Variants of a minibinder against the DNA polymerase V autoproteolytic subunit

The target is the autoproteolytic subunit of bacterial translesion error-prone DNA polymerase V.

Target sequence: MGRMSSYGNPAQDHLEKTISLDSLLDIDAPHTYLVRAHGDSMTGAGIFDGDVLVVSRALTARHGDIVIAAINGDSFVKRFTSQSGQLVLCSENPRYPPRYILEGDELLIWGVVTDSIRRHGNHG

Starting binder sequence: EPEKLSEAEKEAVMDDFYRRMKEVADLIDNSSSPERLAEYKKEYRELDRAEREFRKKYGVKNIEL

A model of the two together, with the target as the first chain:
């Protein structure tokens, strides 16, 4: 079977020698939080059940950002959108309705999701 | 009378809420009448409230945290 003896590792040209996750993800920053995603409402954005989300509480949400939002006491991961002056929190899965933020709603944009981390397989 | 629902039954109820809310959202998006728009937003709020109450009563998790 193909080994390193005569040709080398097939992943050789893609190896990273050193990655600092603290630097890459701002893990040690006081504004950085890790939360676990649940459900399938954001699969179109590449966020799946069980992913760890890296969340910044220092960023202000802008159109197109993925956010952690609390709406009337419930917490969600949604795409932050503004459509003709109407704030709409969207899922990235056609199964789920957009969530219009209407008069009387209690909304808190808790943080902006900057990264997602997914563990593949069960090797532990 | 059935205070307990199977997971399949809970999912079917949630899918019905989602379907109805998407229909009303489409009406909101396509309405040019301020009177009709207010009516649709009221209906959306009532569906959202009913879905939230069902979720709390039956312990349905659909929160992305």
């Amino acid at each position: 079977m193909g080994r390193m003896s005569s040709y080398g590792n097939p992943a050789q040209d893609h190896l990273e020698k050193t990655i600092s996750l603290d630097s890459l993800l701002d893990i040690d920053a006081p504004h950085t939080y890790l939360v676990r995603a649940h459900g399938d409402s954001m699969t179109g954005a590449g966020i799946f059940d069980g992913d760890v989300l890296v969340v910044s509480r220092a960023l202000t949400a802008r159109h197109g950002d993925i956010v952690i939002a609390a709406i009337n006491g419930d917490s969600f991961v949604k795409r932050f959108t503004s459509q003709s002056g109407q704030l709409v929190l969207c899922s990235e899965n056609p199964r789920y309705p957009p969530r219009y933020i209407l008069e009387g709603d209690e909304l808190l944009i808790w943080g902006v999701v900057t990264d997602s981390i997914r563990r593949h397989g069960n090797h532990g | 009378e059935p205070e307990k629902l199977s997971e399949a039954e809970k999912e079917a109820v949630m899918d019905d809420f989602y379907r109805r809310m998407k229909e009303v959202a489409d009406l909101i998006d396509n309405s040019s009448s301020p009177e009709r728009l207010a009516e649709y937003k009221k209906e959306y709020r009532e569906l959202d409230r009913a879905e939230r109450e069902f979720r709390k009563k039956y312990g349905v998790k659909n929160i992305e945290l």

All structures and binding outcomes here are computed predictions, not measurements.

Is there any binding benefit from N62I? No benefit and no harm are predicted. In the binder's C-terminal loop, N62 only grazes target F76, while isoleucine packs against it. That nonpolar contact makes no clear difference, so the starting design remains the parent, the best design so far and the basis for the next substitution.

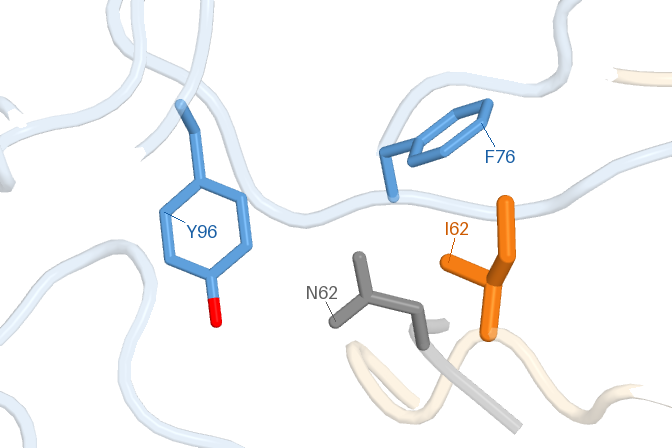
N62I near target F76 and Y96, with the old side chain gray, the new one orange and target residues blue. Dashes in these pictures mark polar contacts in a single prediction; the discussion ignores those that don't recur across predictions.

What happens to binding if we go with I63L? It is roughly unchanged in the model. Binder loop residue I63 rests against target S75, whereas leucine just brushes target H38. The S75 contact seems to contribute little, and the parent stays.

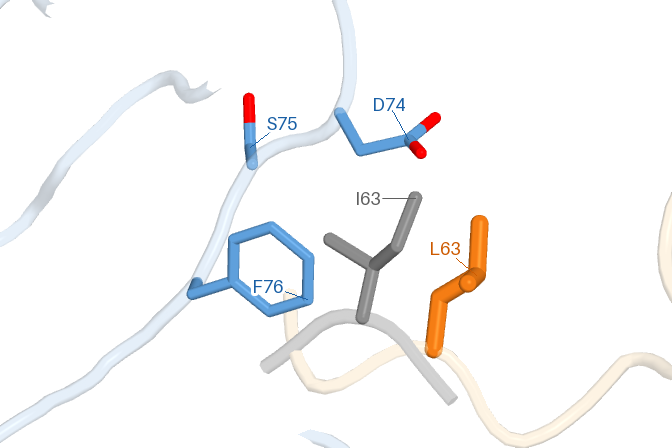
I63L beside target D74, S75 and F76.

Does Y44T strengthen or weaken the complex? It is predicted to weaken it. On the binder's second helix, Y44 hydrogen-bonds to the backbone of target P98 and lies against R99 and Y100. Threonine cannot be placed reliably, but it is probably too small to cover this loop as a ring does. The substitution is dropped.

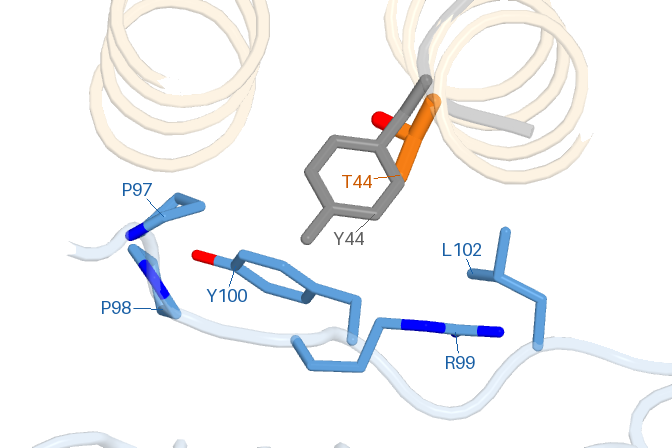
Y44T with target P97 through Y100 and L102.

Would E11D help or hurt the interaction? Neither, by prediction. E11, on the binder's first helix, forms a salt bridge with target R95, which the shorter aspartate scarcely reaches. Binder D15 also pairs with R95 and may cushion the loss. The parent keeps E11.

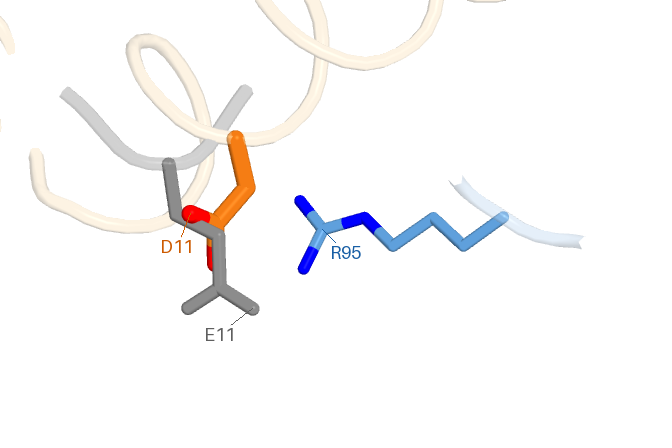
E11D next to target R95.

Does binding gain anything from E64Q? The model shows no gain and no cost. Binder loop residue E64 hydrogen-bonds to the side chain and backbone of target S41 and packs against S41, F76 and V77. Neutral glutamine retains only the S41 packing, suggesting that the other contacts are dispensable. The parent is unchanged.

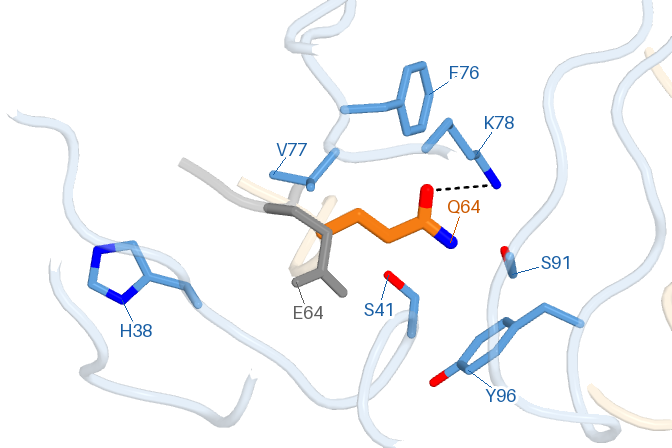
E64Q among target S41, F76, V77 and K78.

How does binding respond to Y44H? It is predicted to improve. Histidine keeps tyrosine's packing against target R99 and Y100, adds L102, and moves the backbone hydrogen bond from P98 to Y100. The smaller polar ring may fit this loop better, even though binder A25 loses its packing and D29 its hydrogen bond with target Y100. This design becomes the parent.

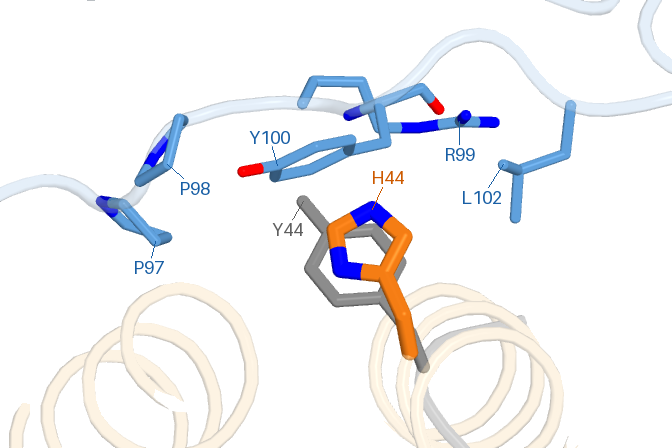
Y44H with target P98, R99, Y100 and L102.

Does N62Y make the complex stronger or weaker? Neither, as modelled. In this parent, binder N62 skims target D74, while tyrosine settles against target F76. Elsewhere, binder E11 loses its salt bridge to target R95 and binder E64 its packing with target S41, perhaps offsetting the aromatic contact. N62 stays.

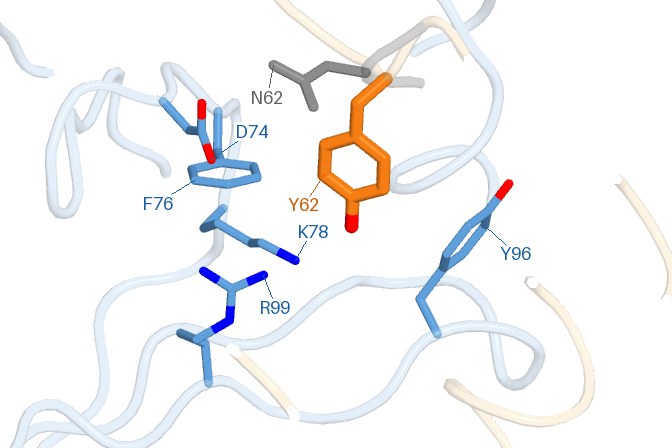
N62Y near target D74, F76 and Y96.

Would A25Q help or hurt binding? It is expected to hurt badly. A25, on the binder's first helix, sits against target P98. The model gives glutamine no dependable position, but a snug spot suited to a methyl group plausibly lacks room for a longer side chain. Alanine is retained.

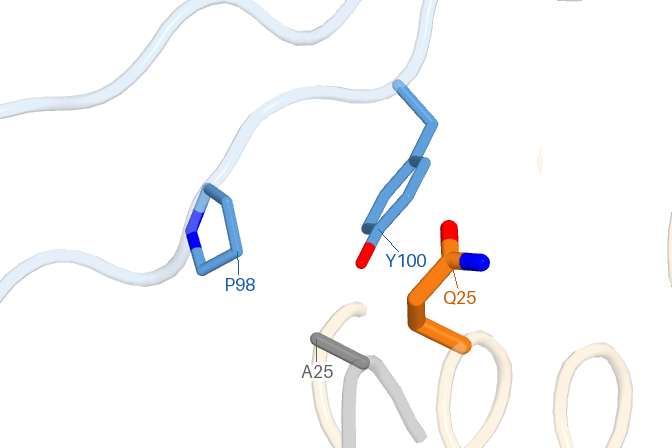
A25Q beside target P98 and Y100.

Is there a binding benefit from L65R? None is predicted, and no penalty either. The binder's last residue, L65, lies against target I68, S75 and F76. Arginine contacts target H38 instead, while binder E64 gains packing with target Y96. The tail seems able to rearrange around a charge, and the parent stays.

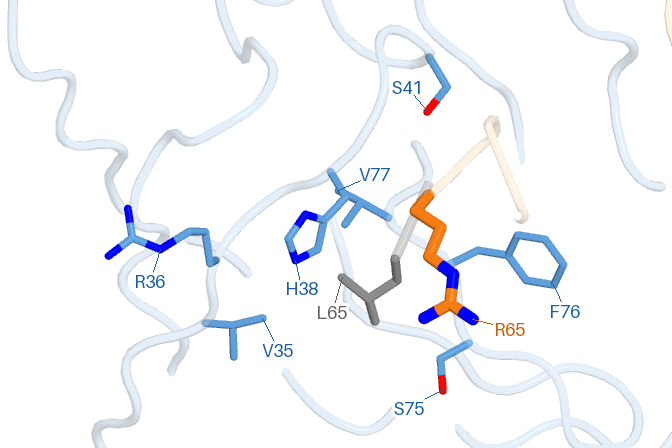
L65R with target H38, S75 and F76.

What does L65P do to binding? Very little, in the prediction. Proline keeps leucine's contacts with target I68 and S75 and trades F76 for V35, so the packing remains largely nonpolar. Binder E64 loses its packing with target S41 and its salt bridge to K78 without evident net cost. L65 is kept.

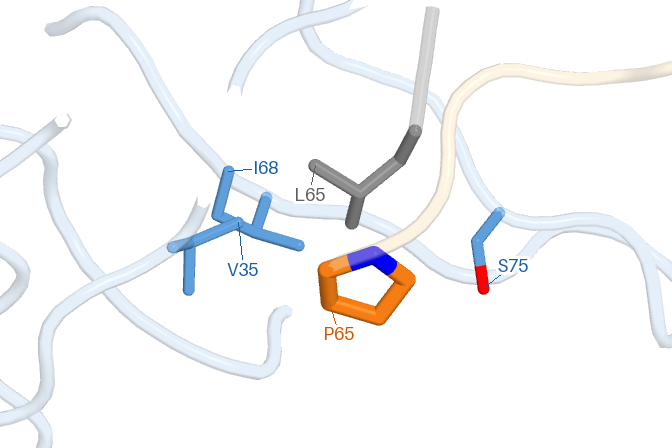
L65P near target V35, I68 and S75, with the old binder laid onto the new pose.

Does Y18H strengthen or weaken the complex? It weakens the modelled complex. On the binder's first helix, Y18 spans target R95, Y96 and P97, while histidine covers only Y96 and P97. Binder K41 also loses its hydrogen bond to target Q86, and binder E64 its packing with target S41 and F76. The broader ring appears to suit this surface, so Y18 stays.

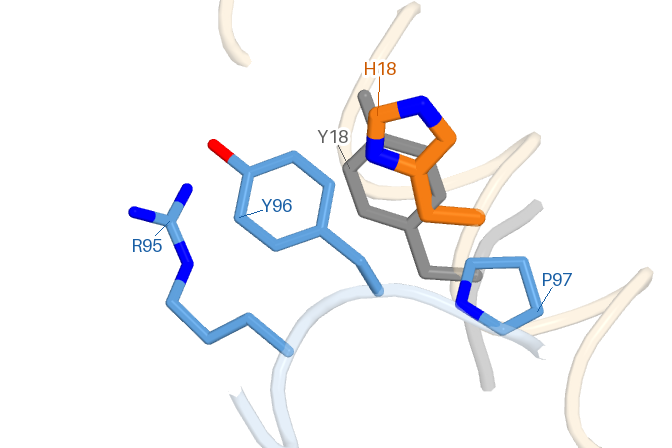
Y18H against target R95, Y96 and P97.

Would H44K help or hurt the interaction? Hurt, by a large predicted margin. Binder H44 packs along target R99, Y100 and L102 and hydrogen-bonds to the Y100 backbone. Lysine's placement is uncertain, but losing the ring and bringing a positive charge near R99 are both plausible costs. The parent keeps histidine.

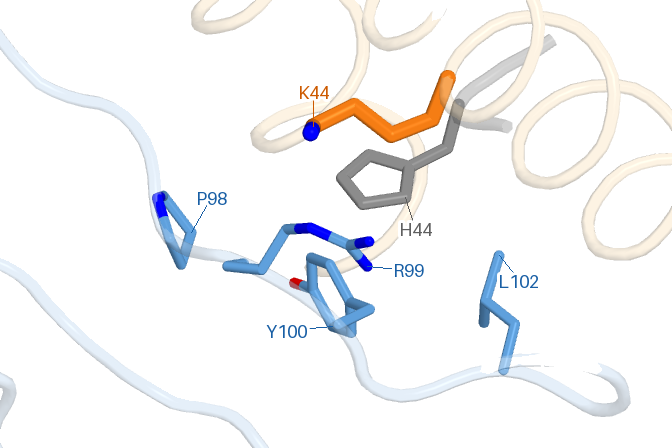
H44K with target R99, Y100 and L102.

Does I28L bring any binding benefit? None; it is a predicted liability. Both side chains reach target Y100 from the binder's first helix. With leucine, however, binder H44 loses its packing and backbone hydrogen bond with Y100, and binder K41 its bond to target Q86. New contacts from binder Y40 to target L102 and binder H44 to target R99 apparently fail to compensate. The different branching may unsettle its neighbors, and I28 stays.

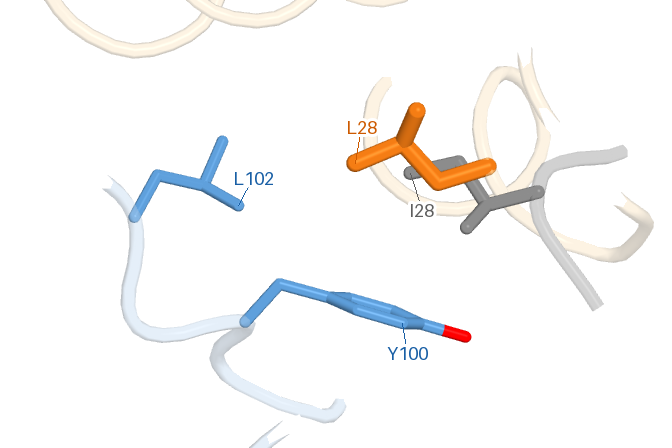
I28L beside target Y100 and L102.

What happens to binding with D29I? It is computed to become much weaker. D29, on the binder's first helix, makes only glancing contact with target Q83 and Y100, and the variant has no trustworthy pose. These contacts do not explain so large a loss. Aspartate is retained.

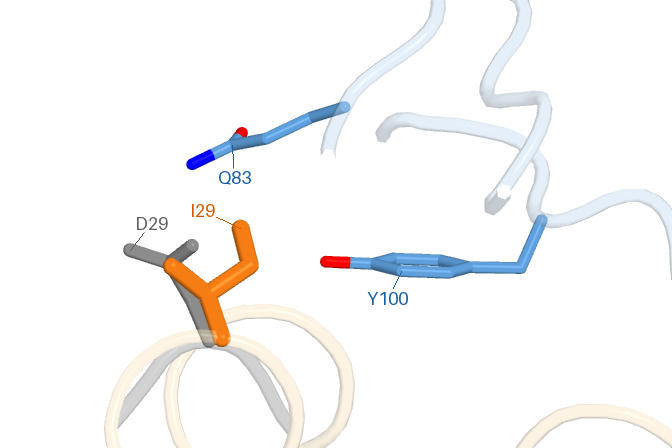
D29I near target Q83 and Y100, with the variant laid onto the parent's pose.

Is the complex stronger or weaker with A25L? Far weaker, the model predicts. Binder A25 nestles against target P98, while leucine cannot be positioned with confidence. Since polar glutamine and nonpolar leucine both fare badly here, size is the likely problem. The parent is unchanged.

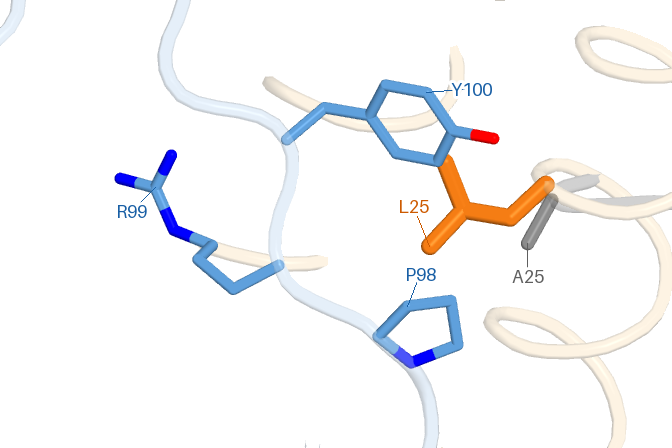
A25L near target P98, R99 and Y100, with the variant laid onto the parent's pose.

Would D48T help or hurt? It is predicted to help. On the binder's second helix, D48 packs against target R99 and forms a salt bridge with it; threonine keeps just the packing. Binder R55 gains a salt bridge to target D74, while binder E64 loses its bridge to target K78. A compact neutral residue may let the helix settle toward D74. This design, Y44H+D48T, becomes the parent.

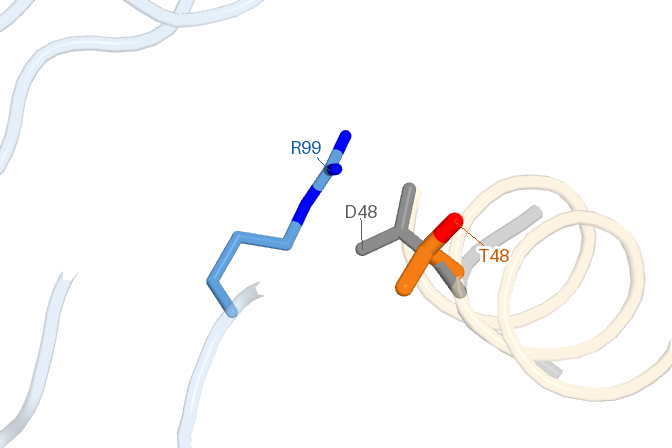
D48T next to target R99.

Is there any binding benefit from I63D? Yes, a large predicted one. In this parent, binder I63 only brushes target H38, S41, S75, F76 and V77. Aspartate forms a salt bridge with target K78 and packs against F76 and Y96, while binder L65 gains a backbone-to-backbone hydrogen bond with target S75. The charge pair probably anchors the tail, outweighing any repulsion as binder E64 comes against target D74. The substitution joins the parent.

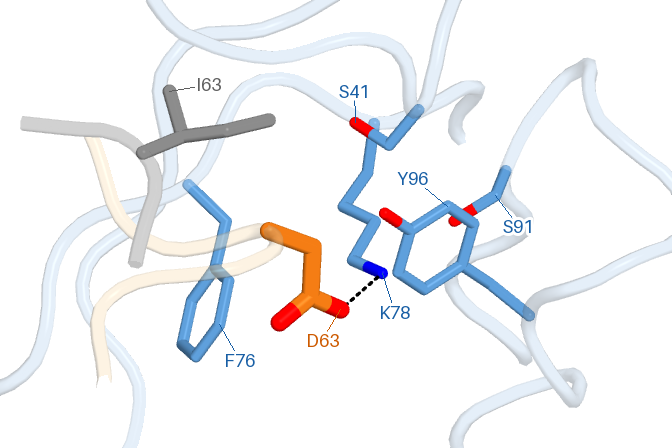
I63D with target F76, K78 and Y96, the old binder laid onto the new pose.

What becomes of binding with T48Y? It falls sharply in the prediction. Tyrosine contacts target R99 as threonine does, but binder R55 and K56 lose their salt bridges to target D74, and binder R52 its hydrogen bond to the target N72 backbone. The bulky ring may push this end of the helix away. T48 stays.

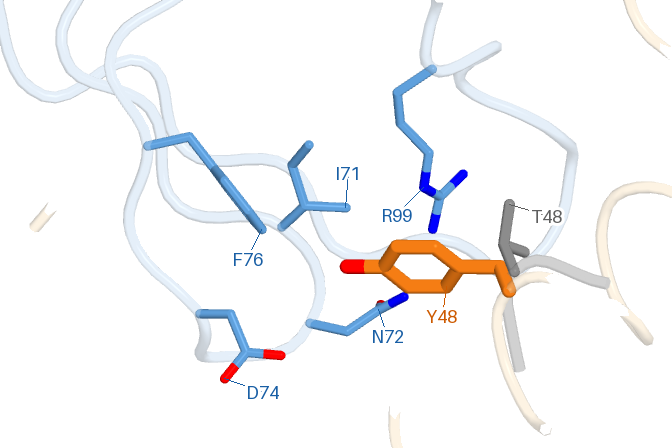
T48Y among target N72, D74 and R99.

Does D63Y strengthen or weaken the complex? It is expected to weaken it. Tyrosine packs against target Y96 and hydrogen-bonds to it, but gives up aspartate's K78 salt bridge and F76 contact. Binder L65 loses its backbone bond to target S75, and binder E64 its packing with target D74. Charge seems more useful than bulk here, so D63 is kept.

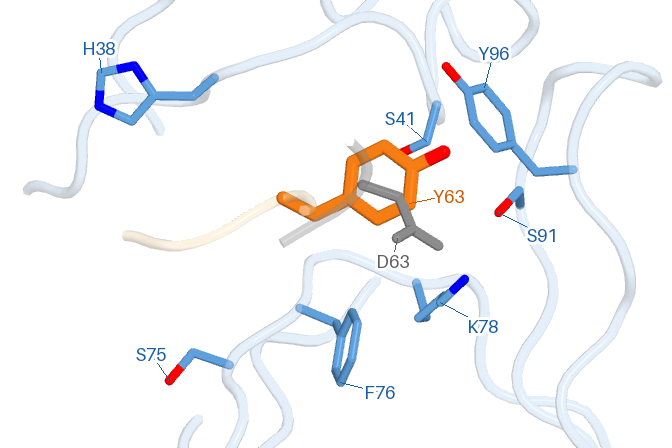
D63Y near target S75, F76, K78 and Y96.

The best design overall is Y44H+D48T+I63D, which has a confidently modelled interface and is predicted to bind far better than the start.

Final binder sequence: EPEKLSEAEKEAVMDDFYRRMKEVADLIDNSSSPERLAEYKKEHRELTRAEREFRKKYGVKNDEL

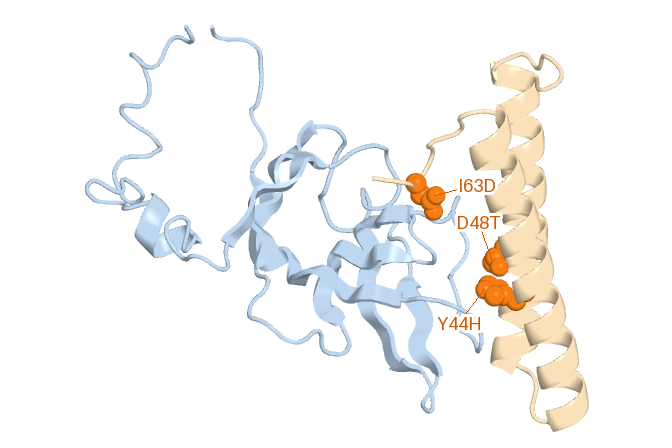
The whole final complex, with the target pale blue, the binder pale orange and the side chains of Y44H+D48T+I63D as orange spheres.

The predictions favor a binder that closely fits the target loop from R95 to L102. On the binder's first helix, that means a broad aromatic ring at 18, a tiny side chain at 25, isoleucine over leucine at 28 and, for unclear reasons, aspartate over isoleucine at 29. On its second helix, they favor histidine at 44 and compact threonine at 48, with basic R52, R55 and K56 facing target D74. In the binder's tail, they favor aspartate at 63 to pair with target K78.

Binder positions 11, 62, 64 and 65 tolerate the substitutions tried. The predictions argue against bulk at 25 or 48, a smaller ring at 18, threonine or lysine at 44, and giving up the negative charge at 63.